Target, a DUF3592 domain-containing protein from Chitinophaga jiangningensis (possibly one domain of it): MVKRSFAAKKKKPEKGIKYYLQWAWVPILGWLIYSFIVHRMENLRLVNHGKFAMGNVTDQWRGKSPATVYLFDVNGHFYSGSVKIVAGYAIGDSIVVVYDPGDPDLNRPYRYLQENFDMPLHSDSTLPR

Starting design, a helical minibinder of 73 residues: QKREEAREAYRAFIRRFFSAPPEERERIFIEAFEHFRENYDDEEFLIKLRVIYRVYARSKARENGGSAAALFA

A model of the two together, with the target as the first chain:
């Protein structure tokens, strides 16, 4: 008795690593889209609900990851933030910071929001002294 | 080499200063300022320390002004 049915190497849909590799990009792309959306929502929260504080630039560096770091206080509690821009900032500068009153660790310089998001902060009466 | 030591010491100061109770912060600042002046020849770090103290002093002054405002109310 012989059962020599040879299974032809036929092209099955799930054959090969290449089929699975095309799906590996989906989680990566999803993460990138999610991160972009989260960043945009954070900035919109600050534009719509942010409060103002006076801060000072405390540190700055140029190089591969340029940054300007600043410090401010809210009701005696100190918070810091950073922006990936060196131009137009110097250590010691006073800057206006926009922060989320529910979570002041979420903050951005007013200049950043004005330049990158259409933030209508054109009244001197709304800026801290 | 010495600049990297100064940078690490500066980061350690930041952590220590803001983790400490308010009544110890002035002492911690003075110690850090003397340490940087004596051990590192880099005026930039002294400027950075002064900026941090300025923010602290402004917040402390506002707290005292808030106390005066409470009396006024």
């Amino acid at each position: 008795m012989v059962k020599r049915s040879f299974a032809a190497k036929k092209k099955k849909p799930e054959k090969g690593i290449k089929y699975y590799l095309q799906w590996a990009w989906v989680p990566i792309l999803g993460w990138l889209i999610y991160s972009f959306i989260v960043h945009r929502m954070e900035n919109l929260r600050l534009v719509n609900h942010g409060k103002f504080a006076m801060g000072n630039v405390t540190d700055q560096w140029r190089g591969k990851s340029p940054a300007t770091v600043y410090l401010f206080d809210v009701n005696g509690h100190f918070y810091s933030g950073s922006v990936k821009i060196v131009a137009g900032y110097a250590i010691g500068d006073s800057i206006v910071v926009v922060y989320d009153p529910g979570d002041p660790d979420l903050n951005r310089p007013y200049r950043y929001l004005q330049e990158n998001f259409d933030m209508p902060l054109h009244s001197d009466s709304t800026l801290p002294r | 080499q010495k600049r990297e030591e100064a940078r690490e010491a500066y980061r350690a100061f930041i952590r220590r200063f803001f983790s400490a109770p308010p009544e110890e912060r002035e002492r911690i600042f003075i110690e850090a300022f003397e340490h940087f002046r004596e051990n590192y020849d880099d005026e930039e770090f002294l400027i950075k320390l002064r900026v941090i103290y300025r923010v602290y002093a402004r917040s402390k002054a506002r707290e005292n002004g808030g106390s005066a405002a409470a009396l006024f109310a």

The site lies mostly on the target's strands, around M54 to D59, L71 to S80 and I91 to S94. Nothing here is measured: every structure and outcome comes from a structure prediction model.

Each step mutates the template, meaning the best design so far. The first template is the starting design, which has no reliable placement on the target. Mutated positions always belong to the binder.

## Step 1: positions 55, 58, 62

Which direction does predicted affinity move with V to R at position 55, R to I at 58 and R to E at 62, all in helix 3?

Prediction: Downward. Neither design docks reliably, so contacts cannot explain why. The template stays.

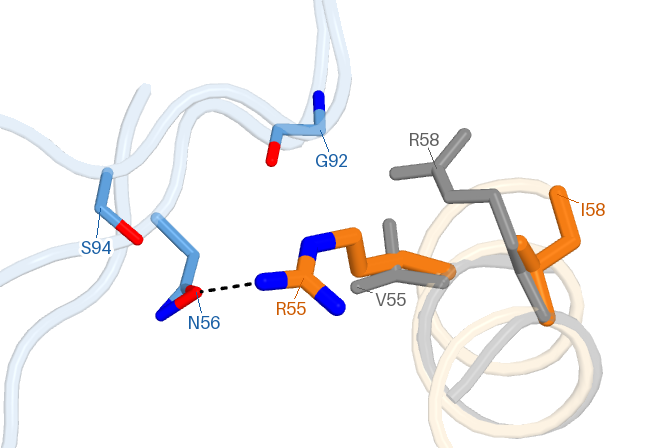
V to R at 55 and R to I at 58 (old side chains gray, new orange), old binder overlaid on the new pose, with target N56, G92 and S94 in blue. In every panel, a dashed line is a polar contact in that particular model; the text follows the consensus of the predictions, so the two can differ.

## Step 2: positions 25, 44, 59

Do R to Q at position 25 (helix 2), E to K at 44 and S to V at 59 (both helix 3) do anything to modelled binding?

Prediction: Yes, they strengthen it, and this becomes the template. The binder now settles with V59 against target D73, G76 and F78, while its Q25 and K44 make no lasting contact. No single mutation can be credited.

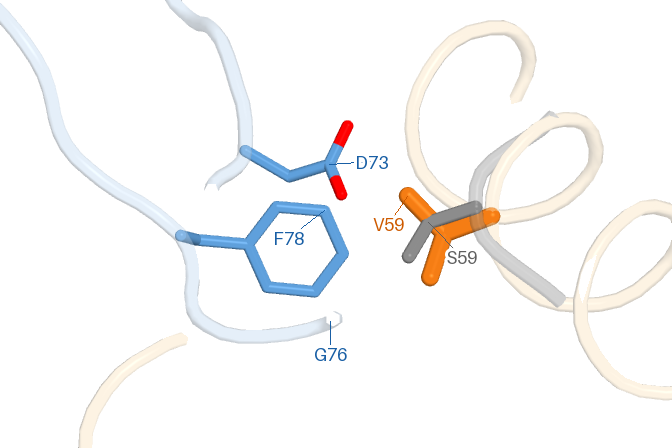
S to V at 59, with target D73, G76 and F78.

## Step 3: positions 18, 51, 54

Binder F18, in helix 1, touches target L71 and F78. In helix 3, V51 meets target T58 and G92, and R54 hydrogen-bonds to that glycine's backbone. Would F to K at position 18, V to S at 51 and R to E at 54 be considered affinity-maturing?

Prediction: Yes, computed affinity matures greatly, and all three carry forward. Binder K18 lies against target F78 and hydrogen-bonds to S80. Binder S51 rests on target T58 and hydrogen-bonds to N56 and the V57 backbone; binder E54 also bonds to target N56.

Elsewhere, binder Y10 bonds to the target's T58 backbone, binder F17 and Q25 reach target F78, and binder R58 loses its bond to the target's M54 backbone. Together, the polar replacements probably suit these exposed strands better.

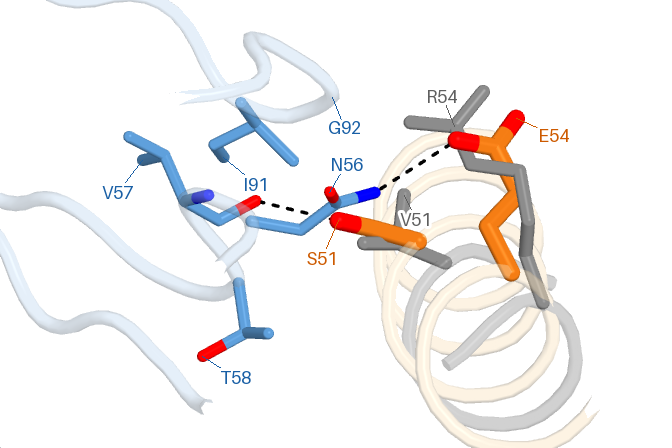
V to S at 51 and R to E at 54, with target N56, V57, T58 and G92.

## Step 4: position 58

Binder R58 leans on target M54 and hydrogen-bonds to N56. Which way does predicted affinity move with R to M at position 58?

Prediction: Sharply downward, so the template stays. No dependable pose remains, plausibly because methionine offers packing but cannot donate arginine's hydrogen bond.

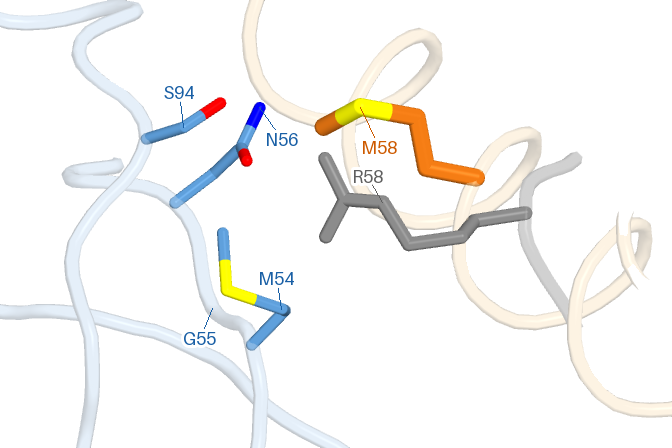
R to M at 58, overlaid on the template's pose, with target M54 and N56.

## Step 5: positions 25, 55

Binder Q25 touches target F78, and binder V55 nestles among target N56, L71, F72 and F78. Do Q to I at position 25 and V to Q at 55 affect binding at all?

Prediction: Yes, they greatly weaken modelled binding and are dropped. Placement becomes uncertain. Polar glutamine may fit poorly in valine's largely hydrophobic niche, though neither mutation is isolated.

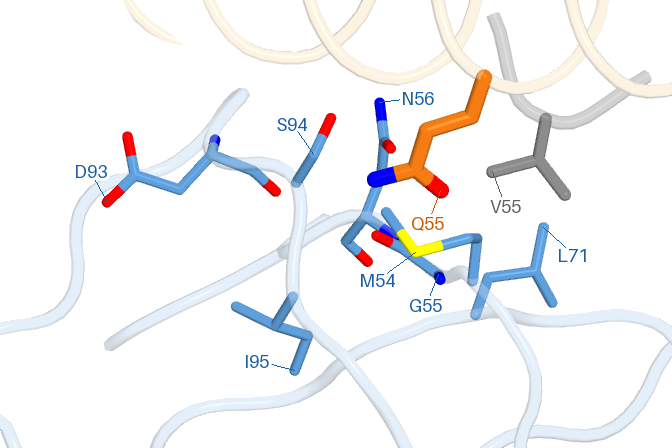
V to Q at 55, overlaid on the template's pose, with target N56 and L71.

## Step 6: positions 47, 55, 58

Binder I47 touches target I91, while binder V55 fills its niche and binder R58 holds target M54 and N56. Would I to S at position 47, V to R at 55 and R to I at 58 mature affinity?

Prediction: No, they severely erode expected affinity and are discarded. Docking is unreliable; a crowded charge at 55 and a missing hydrogen bond at 58 could both contribute.

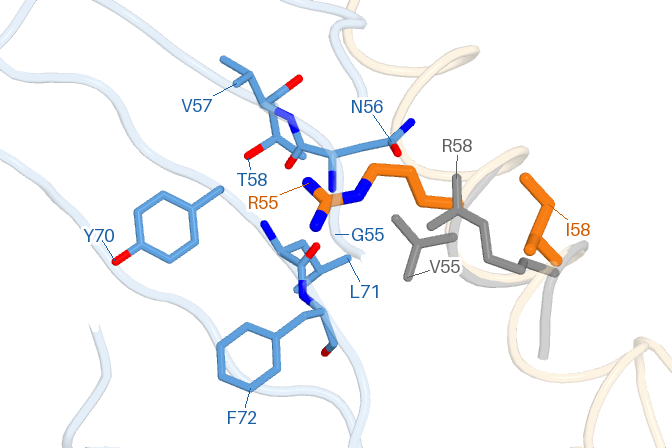
V to R at 55 and R to I at 58, overlaid on the template's pose, with target N56, L71 and F72.

## Step 7: position 48

Binder K48, in helix 3, lies against target I91 and D59, forming a salt bridge with the latter. Where does predicted affinity go with K to H at position 48?

Prediction: Steeply downward, and the template stays. The binder has no clear placement. Histidine, shorter and mostly uncharged, probably cannot sustain the salt bridge.

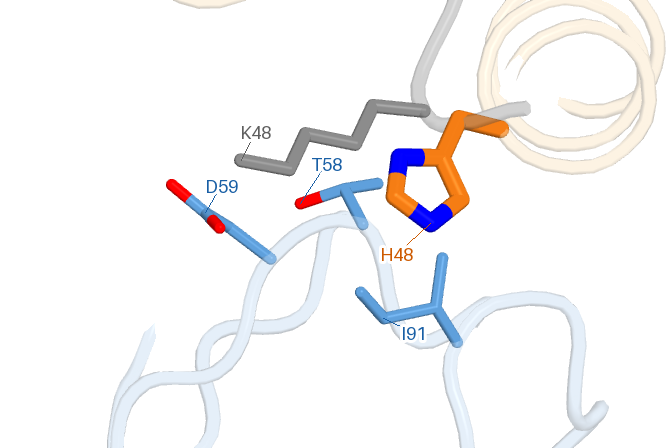
K to H at 48, with target T58, D59 and I91.

## Step 8: positions 17, 48

Binder F17 touches target F78, and binder K48 pairs with target D59. Does F to Y at position 17, together with K to H at 48, do anything to binding?

Prediction: Yes, modelled binding weakens greatly, and neither is kept. The pose is again uncertain, so tyrosine evidently does not compensate for the histidine.

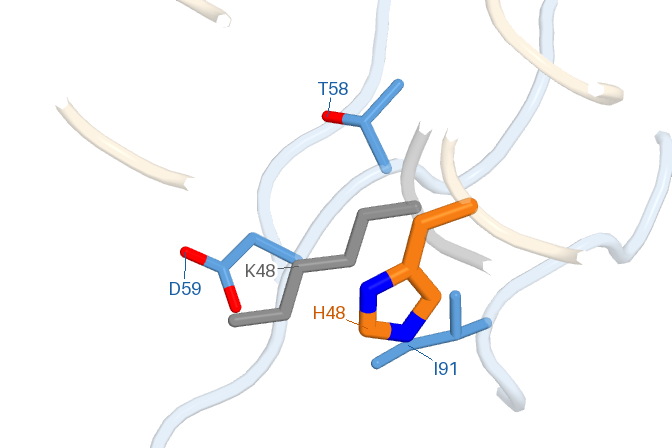
K to H at 48, beside target T58, D59 and I91.

## Step 9: positions 10, 56

Binder Y10, in helix 1, hydrogen-bonds to the target's T58 backbone; binder Y56 touches target F78. Would Y to F at positions 10 and 56 count as affinity-maturing?

Prediction: No, computed affinity erodes badly, and the template stays. Binder F56 still meets target F78, but binder F10 has no lasting contact. The lost hydroxyl at 10 is the likelier cause, although it is not tested alone.

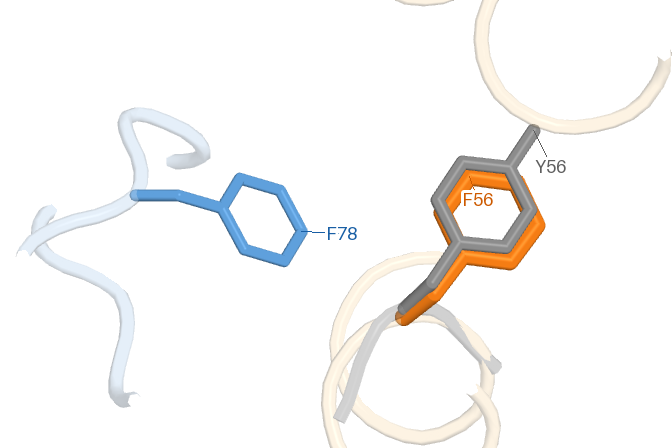
Y to F at 56, with target F78.

## Step 10: positions 58, 62

Binder R58 contacts target M54 and N56, and binder R62 forms a salt bridge with target D73. Which direction does predicted affinity take with R to N at position 58 and R to Y at 62?

Prediction: Far downward, so both arginines stay. No trustworthy pose emerges, perhaps because asparagine lacks the reach and tyrosine the charge.

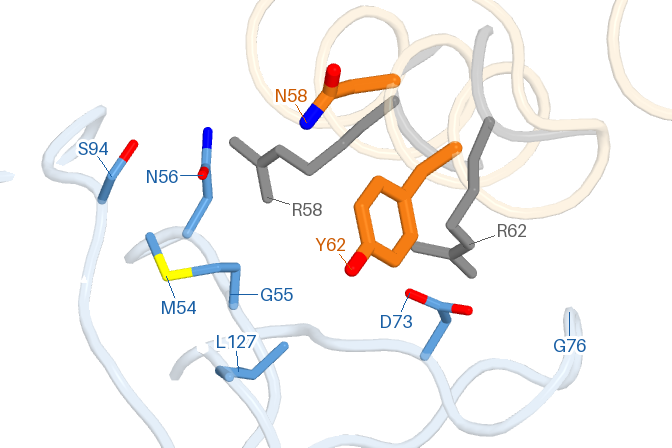
R to N at 58 and R to Y at 62, overlaid on the template's pose, with target M54, N56 and D73.

## Step 11: positions 54, 55

Binder E54 hydrogen-bonds to target N56, and binder V55 sits against target N56, L71, F72 and F78. Do E to N at position 54 and V to H at 55 change binding at all?

Prediction: Yes, expected binding is much weaker, and both are dropped. Docking becomes doubtful. Histidine may be too large and polar here, but the lost glutamate could also matter.

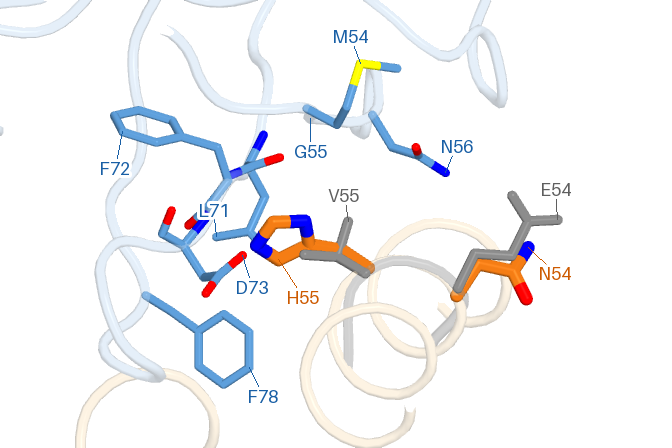
E to N at 54 and V to H at 55, overlaid on the template's pose, with target N56, L71 and F78.

## Step 12: position 25

Binder Q25 rests on target F78. Would Q to R at position 25, restoring the starting residue, be an affinity-maturing mutation?

Prediction: Yes, it matures modelled affinity and joins the template. Arginine keeps that contact and adds a hydrogen bond to the target's G76 backbone, probably thanks to its longer reach.

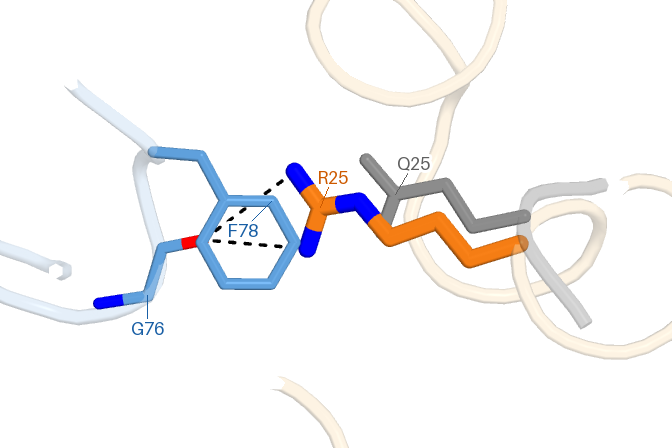
Q to R at 25, with target G76 and F78.

## Step 13: positions 47, 52

In helix 3, binder I47 touches target I91, and binder I52 touches target T58 and L71. Which way does predicted affinity move with I to A at position 47 and I to V at 52?

Prediction: Upward, and both carry forward. Binder A47 only grazes target I91, while binder V52 keeps both partners and binder Y10 gains contact with target D59. Smaller side chains may let the helix seat better, though either mutation could be responsible.

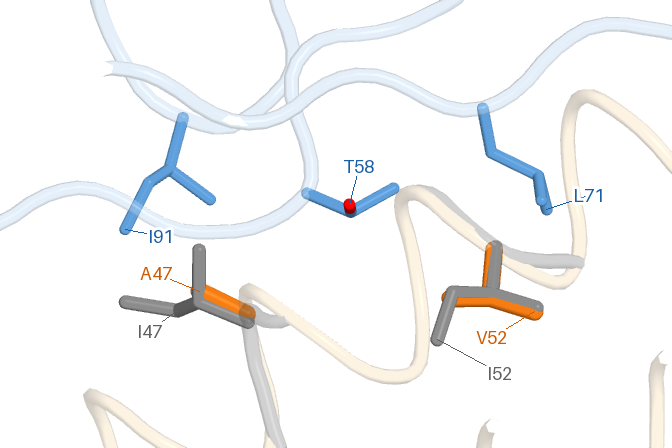
I to A at 47 and I to V at 52, with target T58, L71 and I91.

## Step 14: positions 51, 59, 62

Binder S51 contacts target N56, V57 and T58; binder V59 touches target D73 and F78; binder R62 pairs with that aspartate. Do S to F at position 51, V to L at 59 and R to Q at 62 do anything to binding?

Prediction: Yes, they weaken computed binding drastically, and the template stays. The pose is unresolved. Phenylalanine cannot make serine's side-chain hydrogen bonds, nor glutamine a salt bridge, and either loss might contribute.

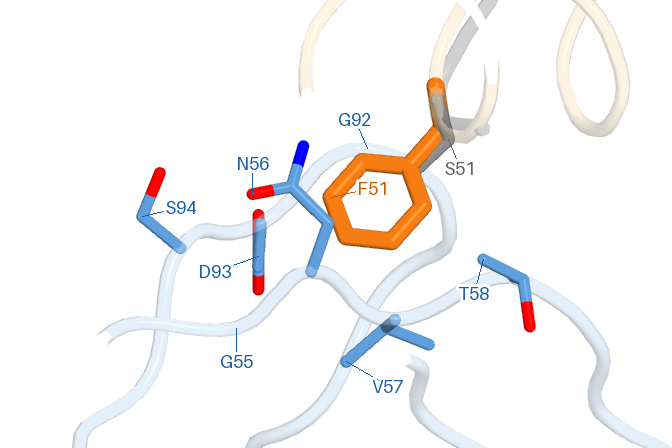
S to F at 51, overlaid on the template's pose, with target N56, V57 and T58.

## Step 15: positions 18, 48, 56

Binder K18 contacts target L71, F78, Y79 and S80; binder K48 contacts target T58, D59 and I91; binder Y56 touches target F78. Would K to R at position 18, K to L at 48 and Y to A at 56 mature affinity?

Prediction: No, expected affinity erodes steeply, and none is kept. No convincing placement remains. Losing the charge at 48 would fit step 7, but the effects cannot be separated.

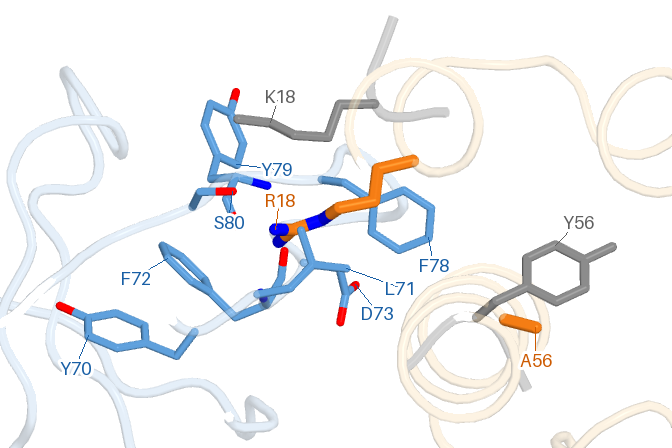
K to R at 18 and Y to A at 56, overlaid on the template's pose, with target L71, F78 and S80.

## Step 16: position 52

Binder V52 sits against target T58 and L71. Where does predicted affinity move with V to L at position 52?

Prediction: Sharply downward, so valine stays. Leucine only brushes those partners. Valine and isoleucine both pack here and both branch next to the backbone, suggesting that shape matters more than hydrophobicity alone.

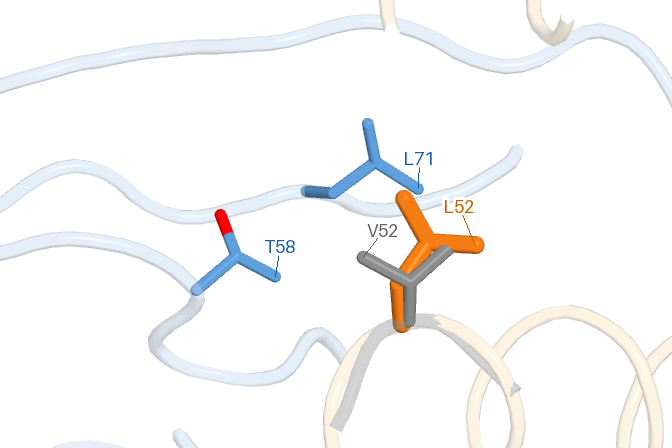
V to L at 52, with target T58 and L71.

## Step 17: positions 12, 59, 68

Binder V59 touches target D73 and F78; binder A12 and A68 have no regular target partner. Do A to N at position 12, V to S at 59 and A to P at 68 affect binding at all?

Prediction: Not really; modelled binding is about the same, and the template stays. Binder N12 and P68 remain unengaged. Serine keeps valine's partners and hydrogen-bonds to target D73, perhaps offsetting its smaller hydrophobic surface.

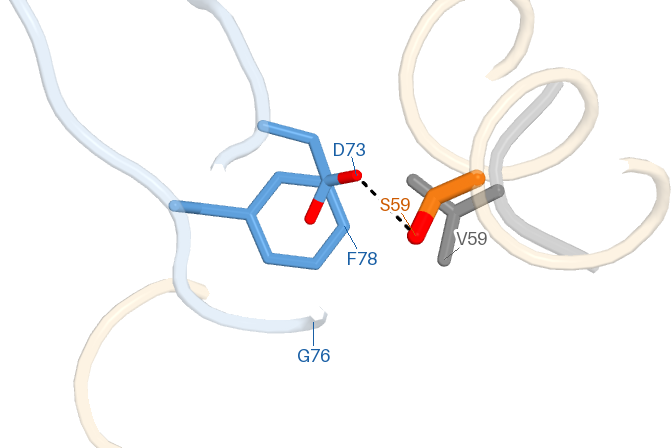
V to S at 59, with target D73, G76 and F78.

## Step 18: positions 14, 28, 33

Binder I14 (helix 1), I28 and F33 (helix 2) make no persistent target contact. Would I to M at position 14, I to L at 28 and F to Y at 33 be considered affinity-maturing?

Prediction: No, computed affinity stays roughly flat, and the template is unchanged. Binder M14 reaches target L71, but binder Y10 and K18 lose touch with target D59 and Y79 respectively. Gain and losses may cancel.

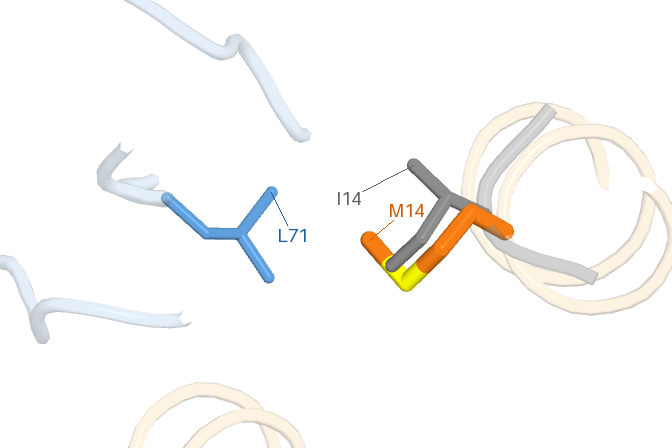
I to M at 14, with target L71.

## Step 19: positions 2, 19

Binder K2 and S19, in helix 1, have no stable target contact. Which direction does predicted affinity move with K to R at position 2 and S to A at 19?

Prediction: Essentially nowhere, and the template stays. Neither new residue engages the target, which probably explains the indifference.

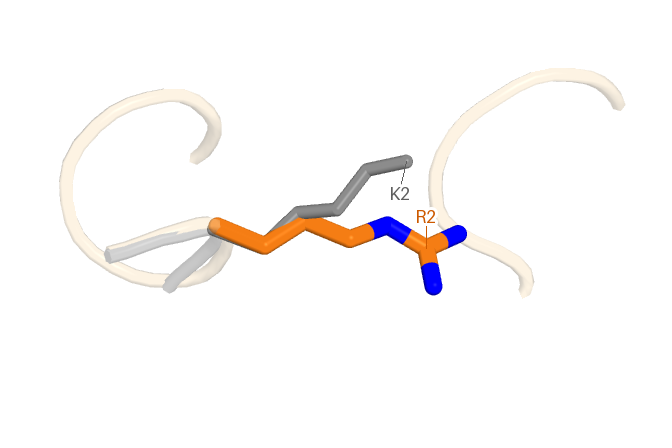
K to R at 2, with no target residue near enough to draw.

## What the predictions favor

The best design carries K18, K44, A47, S51, V52, E54 and V59 as its mutations, and is predicted to bind far better than the start, with a confidently modelled interface.

Its sequence: QKREEAREAYRAFIRRFKSAPPEERERIFIEAFEHFRENYDDEKFLAKLRSVYEVYARVKARENGGSAAALFA

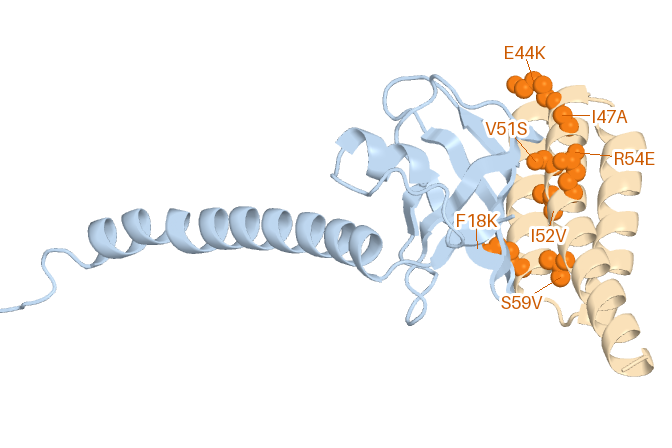
The whole final complex, target pale blue and binder pale orange, with side chains that differ from the start as orange spheres.

The predictions favor a binder whose helix 3 lays compact side chains on the target's strands. Valines at 52 and 55 share target L71, and a small polar serine at 51 bonds to target N56 and the V57 backbone. Charged binder residues flank them: K48 and R62 pair with target D59 and D73 respectively, while E54 and R58 hydrogen-bond to target N56.

Target F78 is surrounded by the binder's aromatic F17 and Y56, its long basic K18 and R25, and a small residue at 59, where valine or serine appears acceptable. Binder Y10 adds a hydrogen bond to the target's T58 backbone.

The clearest things to avoid, each tested alone, are histidine at 48, leucine at 52 and methionine at 58. Combined mutations also argue, less directly, against larger polar residues at 55, bulk at 51, and removing the hydroxyl at 10 or the positive charge at 62.